Side chains at the interface of a minibinder for propionyl-CoA carboxylase

The target is the mitochondrial propionyl-CoA carboxylase beta chain.

Target sequence: MGPCAGGAVYSPAMTDFIFMVDDTSYMFVTGPEVVRTVTNEDVTKEDLGGSSVHAGGTSGVAHGSYPNDVAAMRAVRTLLGYLPDSNDRSTLPVRPVTDDPDRVAPALDMLVPDDPNQPYDMRDVIREVIDHGSMFEIQPDHARNIVTAFGRMEGRTVGVVGNNPQTLAGCLDISSSEKAARFVRFCDAFSIPLVTFVDVPGFLPGTGQEHGGIIKNGAKLLFAYAEATVPKVTVIVRKAYGGAYDVMSSKHLRGDANYAWPGAEIAVMGARGAVEIIFRGDGENVEERAAEYVERFANPMVAAQRGYIDDVIEPRDTRRVVCDDLRLLRDKRMDVLPRKHSNIPL

Starting minibinder: SYEGEVKLFLASVKLSIYFELAEERGEDELMEVIIEADIKVYEYLDRSDEEIERLYQAVEEFVEEVYEAFENGEDTSEIVEDMRRRLRQ

The two are predicted to dock like this:
């Protein structure tokens, strides 16, 4: 993969964020300053990081869209409150702690339906875990099957990534993998710790996704997490299947702390698919056999025995556990995966 | 090594994608061997880099053959049987 496709878009040395204003102009933000506002008619490919020119807020280029300059500048001011001056961790902002890091969050026990096919908004889970009122979502109107957001925990900036079952059942596709990979690399470049919430059933099925494109973008996300040296804390909320689980900040990619809720399913494939293959010809009992499979083989206690997760935690305790780990991991260092030793450039 | 483990997870990503494609097409035998391959990927996490590389190459070749068969509207039965033999080592 060329440096222009991955590095240039997330490079701290260039425009870090692009906001669309009133559907007629873009506001370019580099570090602590707004560098310029340019109308749609005057925007060039170079202005948008060498990608194809696009004016829309849902295209994957703009990081947010606002109705006017005042709203956009307020958003910029809010955004800058999360960012350091450089990629040196010593410059990360620390805000006063107004939300108890030991807060129990009973709402988390009720937010996620038992039925794995019933959707919910992952943003509600995120809001209960991070400091109240601290969520600033990036690209909220693009690739909605994944959430990328800045937030605070104990007054300190975190980057949050979460599959969102409200869109495409939370599957990864080209757009969501690219969105997440760019955000993860941005956080790593700025020494911002990552907190990941997993509820992912797989990759988007069907020929509507170019085979080479989804493989390349899945690899981008895998390498973004694998190469990130910031603290990585992961919570498996519900589904965590196959290669899609692997790429979502798993222990396999040197996740620093990986937890699961008691109802989580951590498996090679989804329970129904696996049961249909393993127990062919017993079709009337598929739902009973699927429940049996989950109880015996996909439950989080089995994953803990295999070393895939560090512990099973009650949903209500999630904030406390994550805050504790971020505190302990503040000075983390790890080996970076050498790029020339990876013979999988996809 | 970590580099070897990352290769295994790239293989798992590819297998997961092709499992979904096979499921859409009703390719039961293909789905079965993909599951077997992905299980093998996880079993290999503690193996030597040489063993990991052999499995990774087998998965790479398998995925390319399946992709070509899908593009050309060809039968996958021989691809499935070849992969079964390779997974048995």
């Amino acid at each position: 993969m060329g440096p222009c496709a991955g590095g240039a878009v997330y490079s701290p040395a260039m425009t870090d964020f692009i906001f669309m204003v009133d559907d007629t102009s873009y506001m370019f933000v580099t570090g602590p300053e707004v560098v310029r506002t340019v109308t749609n008619e005057d925007v060039t490919k170079e202005d948008l990081g060498g990608s194809s020119v696009h004016a829309g807020g849902t295209s994957g280029v703009a990081h947010g869209s606002y109705p006017n300059d005042v709203a956009a500048m307020r958003a910029v001011r809010t955004l800058l409150g999360y960012l350091p001056d450089s990629n040196d961790r010593s410059t990360l902002p620390v805000r006063p702690v107004t939300d108890d890091p030991d807060r129990v969050a009973p709402a988390l026990d009720m937010l996620v339906p038992d039925d794995p096919n019933q959707p919910y908004d992952m943003r509600d889970v995120i809001r209960e875990v991070i400091d109240h009122g601290s969520m600033f979502e990036i690209q909220p109107d693009h690739a909605r099957n994944i959430v990328t957001a800045f937030g605070r925990m104990e007054g300190r900036t975190v980057g949050v990534v979460g599959n969102n079952p409200q869109t495409l059942a939370g599957c990864l596709d080209i757009s969501s993998s690219e969105k997440a990979a760019r955000f993860v690399r941005f956080c790593d470049a700025f020494s911002i710790p990552l907190v990941t919430f997993v509820d992912v059933p797989g990759f988007l099925p069907g020929t509507g996704q170019e085979h080479g494109g989804i493989i390349k973008n899945g690899a981008k996300l895998l390498f973004a997490y694998a190469e990130a040296t910031v603290p990585k804390v992961t919570v498996i909320v519900r589904k965590a299947y196959g290669g899609a689980y692997d790429v979502m900040s798993s222990k396999h990619l040197r996740g620093d702390a990986n937890y699961a809720w008691p109802g989580a399913e951590i498996a090679v494939m989804g329970a129904r698919g696996a049961v249909e293959i393993i127990f062919r010809g017993d079709g009337e009992n598929v739902e009973e056999r699927a429940a049996e499979y989950v109880e015996r083989f996909a439950n989080p206690m089995v994953a803990a025995q295999r070393g895939y997760i560090d512990d099973v935690i009650e949903p209500r305790d999630t904030r406390r556990v994550v805050c504790d780990d971020l505190r302990l991991l503040r000075d983390k260092r790890m080996d970076v995966l050498p790029r020339k030793h990876s013979n999988i450039p996809l | 090594s970590y580099e070897g483990e990352v290769k295994l997870f790239l293989a798992s990503v590819k297998l997961s994608i092709y499992f979904e494609l096979a499921e859409e097409r009703g390719e039961d035998e293909l789905m079965e061997v993909i599951i077997e391959a992905d299980i093998k990927v996880y079993e290999y996490l503690d193996r030597s880099d040489e063993e990991i590389e052999r499995l990774y190459q087998a998965v790479e070749e398998f995925v390319e053959e399946v992709y070509e068969a899908f593009e050309n509207g060809e039968d996958t039965s021989e691809i499935v049987e070849d992969m079964r033999r390779r997974l048995r080592q």

Every structure here is computed, and every effect on binding is a judgment drawn from a model's rating of the interface, with nothing measured.

1. What happens if E24R reverses a charge on the binder's first helix, where E24 only grazes the target's P205, G206 and T207? The mutant scores below the starting sequence, which remains the working design. The model cannot place it reliably on the target, so there are no new contacts to read, and the faint old ones do not explain the loss.

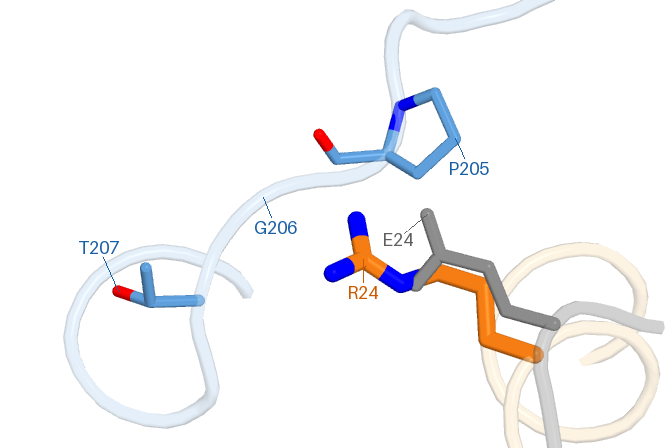
E24R beside target residues P205, G206 and T207, with the old side chain in gray, the new one in orange and the target's residues in blue. Dashes in these pictures mark polar contacts in a single prediction; the text goes by what most predictions agree on, which may be fewer bonds.

2. How does the binder respond to Y2D, E32W and I35L together? Its Y2 hydrogen bonds to the backbone of the target's A226 and rests against R254 and L337. On the second helix, E32 forms a salt bridge with target R280 and touches I277, while I35 lies against M269 and I277. Predicted binding is weaker, and the edits are dropped. No dependable binding arrangement emerges. Losing the aromatic ring or the salt bridge could each be costly, but the effects cannot be separated here.

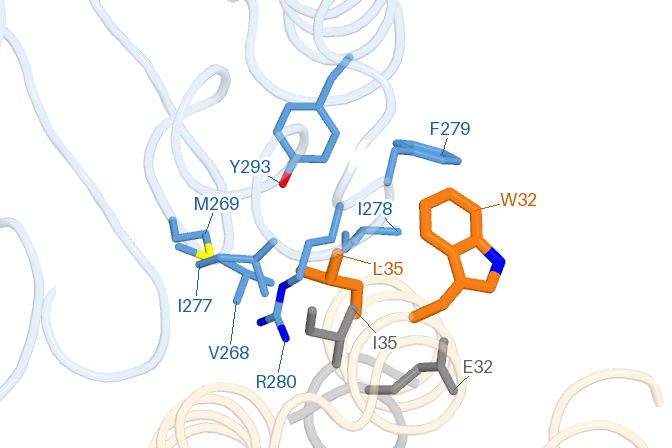
I35L and E32W, with target residues including M269, I277 and R280.

3. What about three chemically conservative edits, Y2F, E20D and L45V? The binder's Y2 bonds to the target backbone at A226, E20 leans on target P205, and L45 just reaches target H252. This mutant is less likely to bind, by the model, and is set aside. Its position on the target is uncertain. Each edit trims something, a hydroxyl from tyrosine or a carbon from the other two, and any of these could loosen the fit.

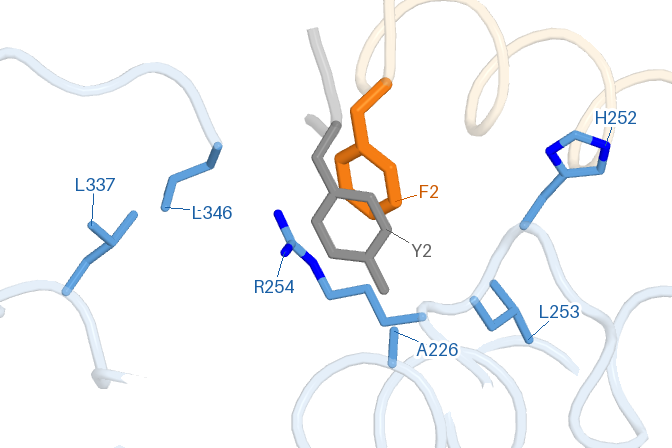
Y2F among target residues including A226, L253, R254 and L337.

4. Suppose Y2R and L10K bring two positive charges to the first helix: what follows? Binder Y2 sits by the target's A226, R254 and L337, and L10 nestles against A219, L222 and F223 on a target helix. Predicted affinity is lower, so the working design stands. The model offers no trustworthy complex. Lysine is plausibly a poor partner for that nonpolar patch, though the arginine could account for the loss by itself.

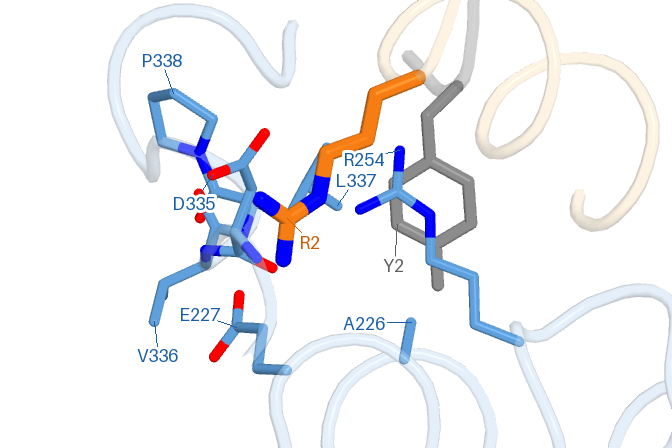
Y2R laid onto the earlier design's pose, near target residues including A226, E227, R254 and L337.

5. What, then, does Y2R do alone, replacing the tyrosine that meets the target's A226, R254 and L337? It too scores below the working design and is not kept. Again the placement is unreliable, but this time a single edit is responsible. A likely reading is that arginine gives up the ring's flat packing surface while bringing a positive charge near target R254. Whether L10K does harm of its own remains open.

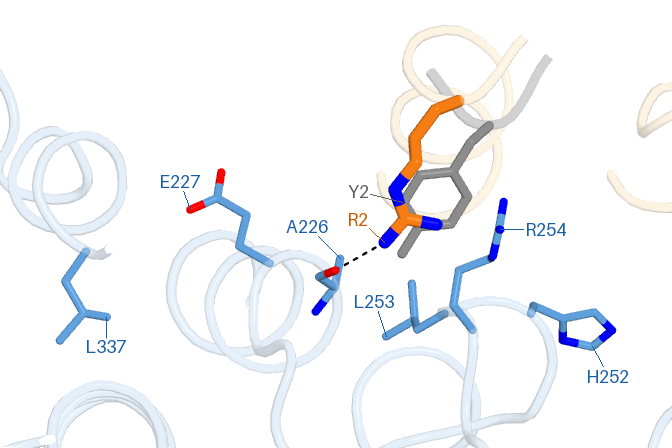
Y2R with target residues including A226, H252, R254 and L337.

6. Does the picture change when Y2R comes with E24M and Y42F? Besides the tyrosine next to target R254, these replace the lightly engaged E24 and the binder's Y42, which hydrogen bonds to target D246 and also presses against H252 and V268. The mutant is predicted to bind more weakly than the working design and is discarded. With no settled complex to inspect, we can say only that the added edits fail to make up for Y2R.

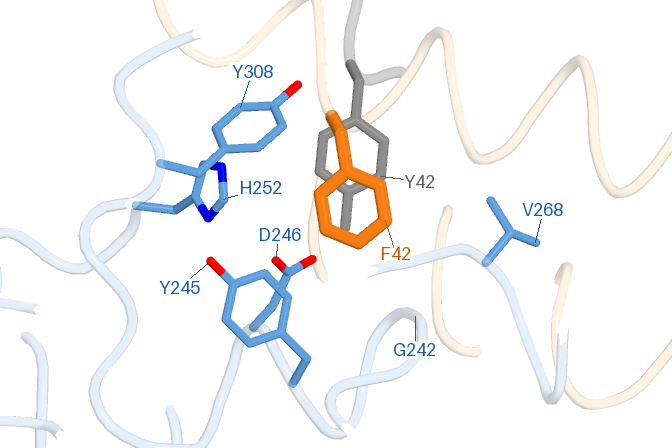
Y42F with target residues including D246, H252 and V268.

7. What do F19Y, E20M and M31F do as a group? The binder's F19 touches target M269, E20 touches P205, and M31 touches I277. Predicted binding is stronger, and this mutant becomes the working design. Y19 and M20 keep the old partners, F31 reaches M269 as well as I277, and binder L21 now meets P205. Methionine probably suits the nonpolar proline ring better than a charged glutamate does, and phenylalanine may cover more hydrophobic surface, but no single edit can take the credit.

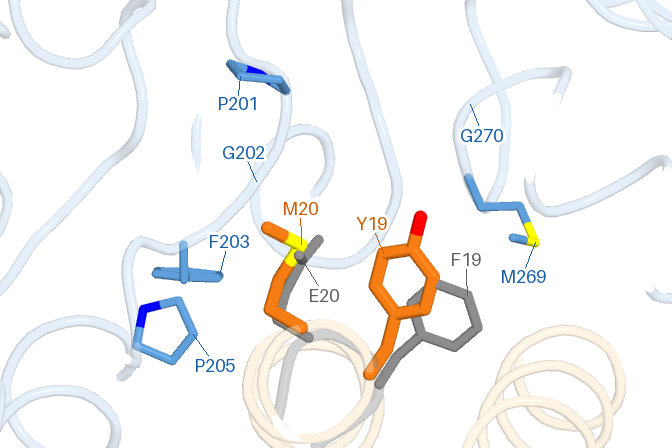
F19Y and E20M with target residues including F203, P205 and M269.

8. Where do L21R, I35F and Y42F take this design? Binder L21 lies against the target's P205 and H211, I35 meets M269, and Y42 hydrogen bonds to both D246 and the backbone of G242. The mutant scores below the working design, which stays as it is. R21 keeps P205 but loses H211, and F42 retains the ring's contacts without either hydrogen bond. Those losses may outweigh the gains, which include F35 reaching target V268 and I278 and binder Y19 bonding to the backbone of target P201.

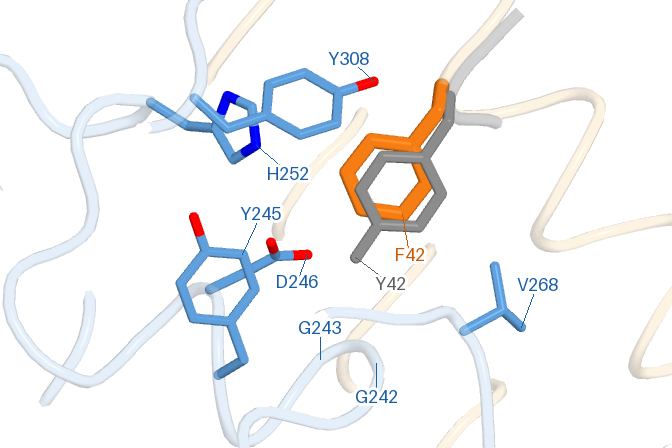
Y42F with target residues including G242, D246, H252 and V268.

9. What comes of exchanging two acidic residues for alanine with E24A and D38A? Binder E24 merely brushes target G206, and D38 rests on target V268. Predicted affinity is far lower, and neither edit is carried forward. The model finds no convincing way to seat the mutant. Such modest contacts do not explain so large a drop, which cautions us against treating a lightly touching residue as dispensable.

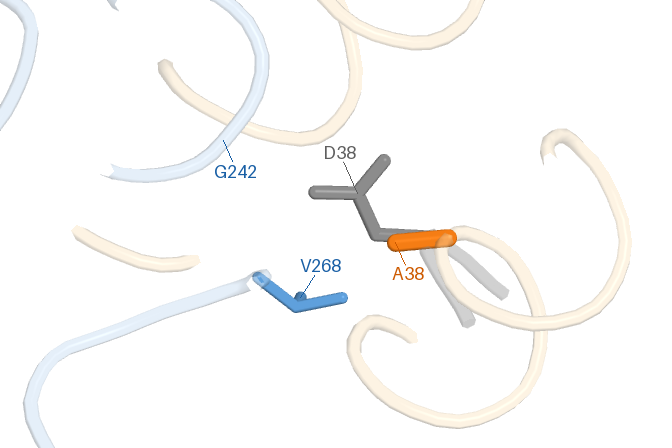
D38A beside target residues G242 and V268.

10. How do Y19E, F31R and I35F fare? All three original binder residues touch target M269, and F31 also touches I277. By the model, this mutant is less likely to bind, so the working design is unchanged. E19 still meets M269, R31 trades its nonpolar contacts for a salt bridge with target E276, and F35 spreads across V268, M269, A274 and I277. Binder E29 also pairs with target R280. The new salt bridges perhaps cannot repay the cost of putting charges into the hydrophobic cluster around M269.

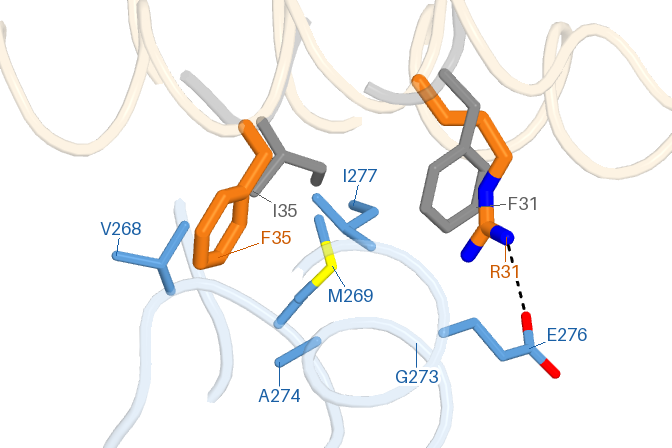
I35F and F31R with target residues including V268, M269, E276 and I277.

11. What would you expect from Y2I, E32Q and I39T? In the working design, Y2 bonds to the target's A226 backbone and lies along R254, E32 touches I277, and I39 touches V268. Predicted binding is weaker, and the edits are left behind. I2 keeps R254 but loses the hydrogen bond, Q32 keeps I277, and T39 hardly reaches V268. Binder L21 also parts from target H211, and Y42 from H252. The missing bond and the smaller, more polar residue at 39 are both reasonable suspects.

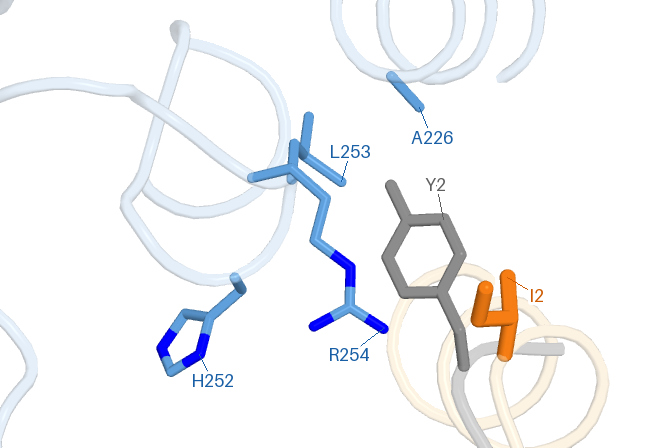
Y2I with target residues A226, H252, L253 and R254.

12. Which way does I17M move things, given that binder I17 sits among the target's F203, I214 and I215? The mutant scores below the working design, so isoleucine stays. Methionine touches the same residues, and binder Y19 even gains a hydrogen bond to the backbone of target P201, so the contacts do not account for the result. One possibility is that the branched, less flexible isoleucine gives up less freedom when it settles into this patch.

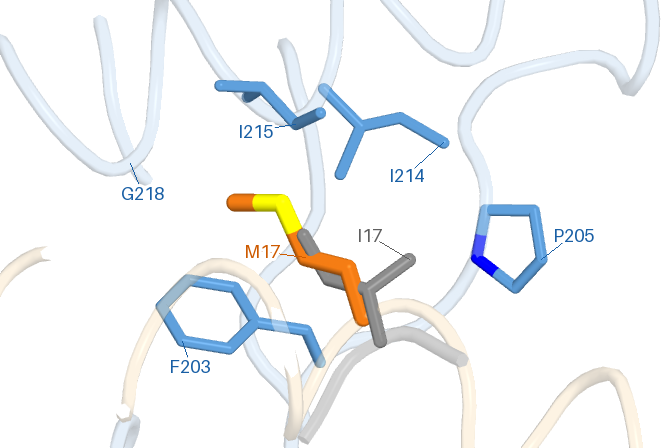
I17M with target residues including F203, I214 and I215.

13. What if V6L is paired with Y19F, which restores the starting residue at 19? Binder V6 touches target F223, and Y19 touches target M269. This mutant is predicted to bind more tightly and takes over as the working design. L6 reaches A226 in addition to F223, while F19 keeps M269. The longer leucine plausibly fills space against the target helix, and the M269 contact seems to need no hydroxyl, though neither edit is tested alone.

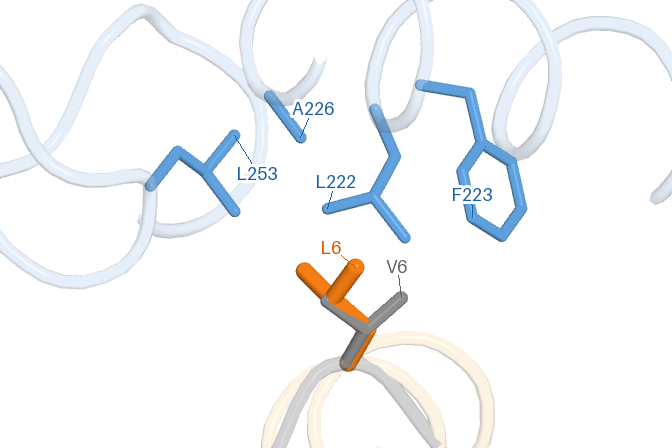
V6L with target residues L222, F223, A226 and L253.

14. What results when V13A shrinks one side chain and F19W enlarges another? Binder V13 contacts the target's F203 and G243, and F19 contacts M269. Predicted binding is far weaker, and both edits are rejected. A13 keeps F203 but loses G243, while W19 adds target Y241. Elsewhere, binder Y18 and M20 gain contacts with H211 and G202 respectively, but Y42 loses H252, and binder E23 comes close to the like-charged target E276. A gap at 13, a shift forced by the bulky tryptophan, or both could be responsible.

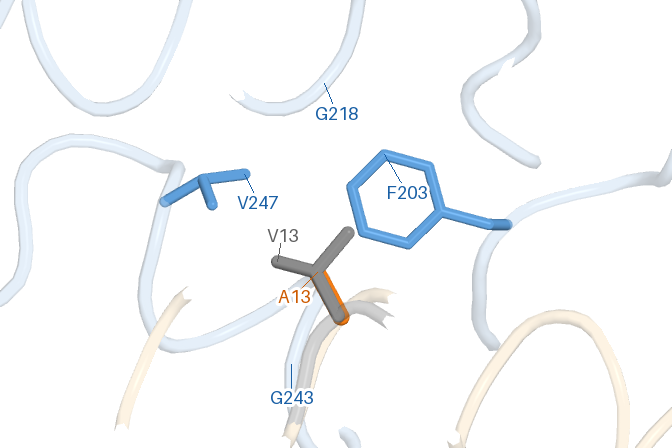
V13A with target residues F203, G218, G243 and V247.

15. How does F9L compare, where the binder's phenylalanine lies against the target's D246 and H252? Predicted affinity is higher, and the edit joins the working design. L9 keeps both partners, while binder Y42 gains a hydrogen bond to the backbone of target G242 and L45 closes on H252. Since the new contacts belong to other residues, the smaller leucine probably helps by letting the second helix sit more snugly.

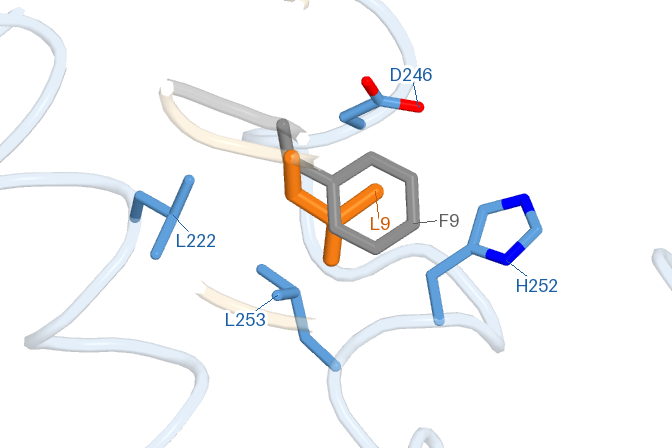
F9L with target residues L222, D246, H252 and L253.

The best design overall carries V6L, F9L, E20M and M31F. It scores far above the start, and the model is confident of its interface.

Final sequence: SYEGELKLLLASVKLSIYFMLAEERGEDELFEVIIEADIKVYEYLDRSDEEIERLYQAVEEFVEEVYEAFENGEDTSEIVEDMRRRLRQ

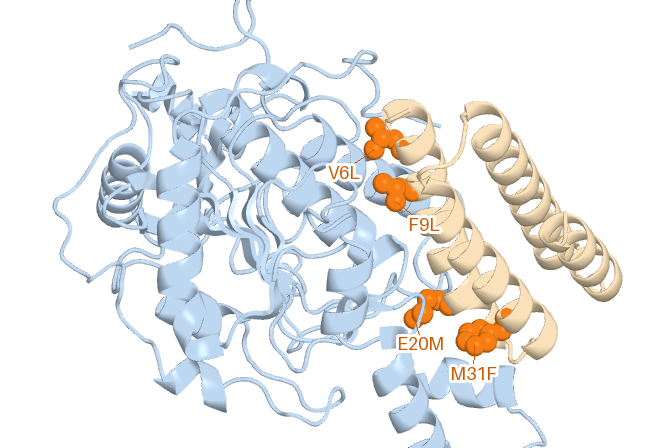
The whole final complex, with the target in pale blue, the binder in pale orange and the side chains that differ from the start as orange spheres.

So what does this target want from a binder? The predictions favor a first helix with a stripe of medium-sized aliphatic side chains: L6 against the target's F223 and A226, L9 against D246 and H252, L10 against A219, V13 against F203 and G243, and I17 against F203, I214 and I215. Single edits support leucine over phenylalanine at 9 and isoleucine over methionine at 17. Grouped edits suggest nonpolar residues farther along too, with binder M20 and L21 covering target P205, and F19, F31 and I35 surrounding target M269.

The predictions also favor tyrosine at binder positions 2 and 42. In the final model, Y2 lies along target R254 and bonds to the backbone of L253, while Y42 bonds to D246 and the backbone of G242. Binder S12 and S16 add hydrogen bonds to the backbone of target G243, though no mutant tests them.

The clearest thing to avoid, by the model, is arginine at binder position 2. With less certainty, because the edits come in groups, the predictions argue against charges at 19, 21 and 31, against removing the hydroxyl at 42, and against shrinking 13 while enlarging 19. They also favor keeping the acidic pair E24 and D38, however little those residues appear to touch.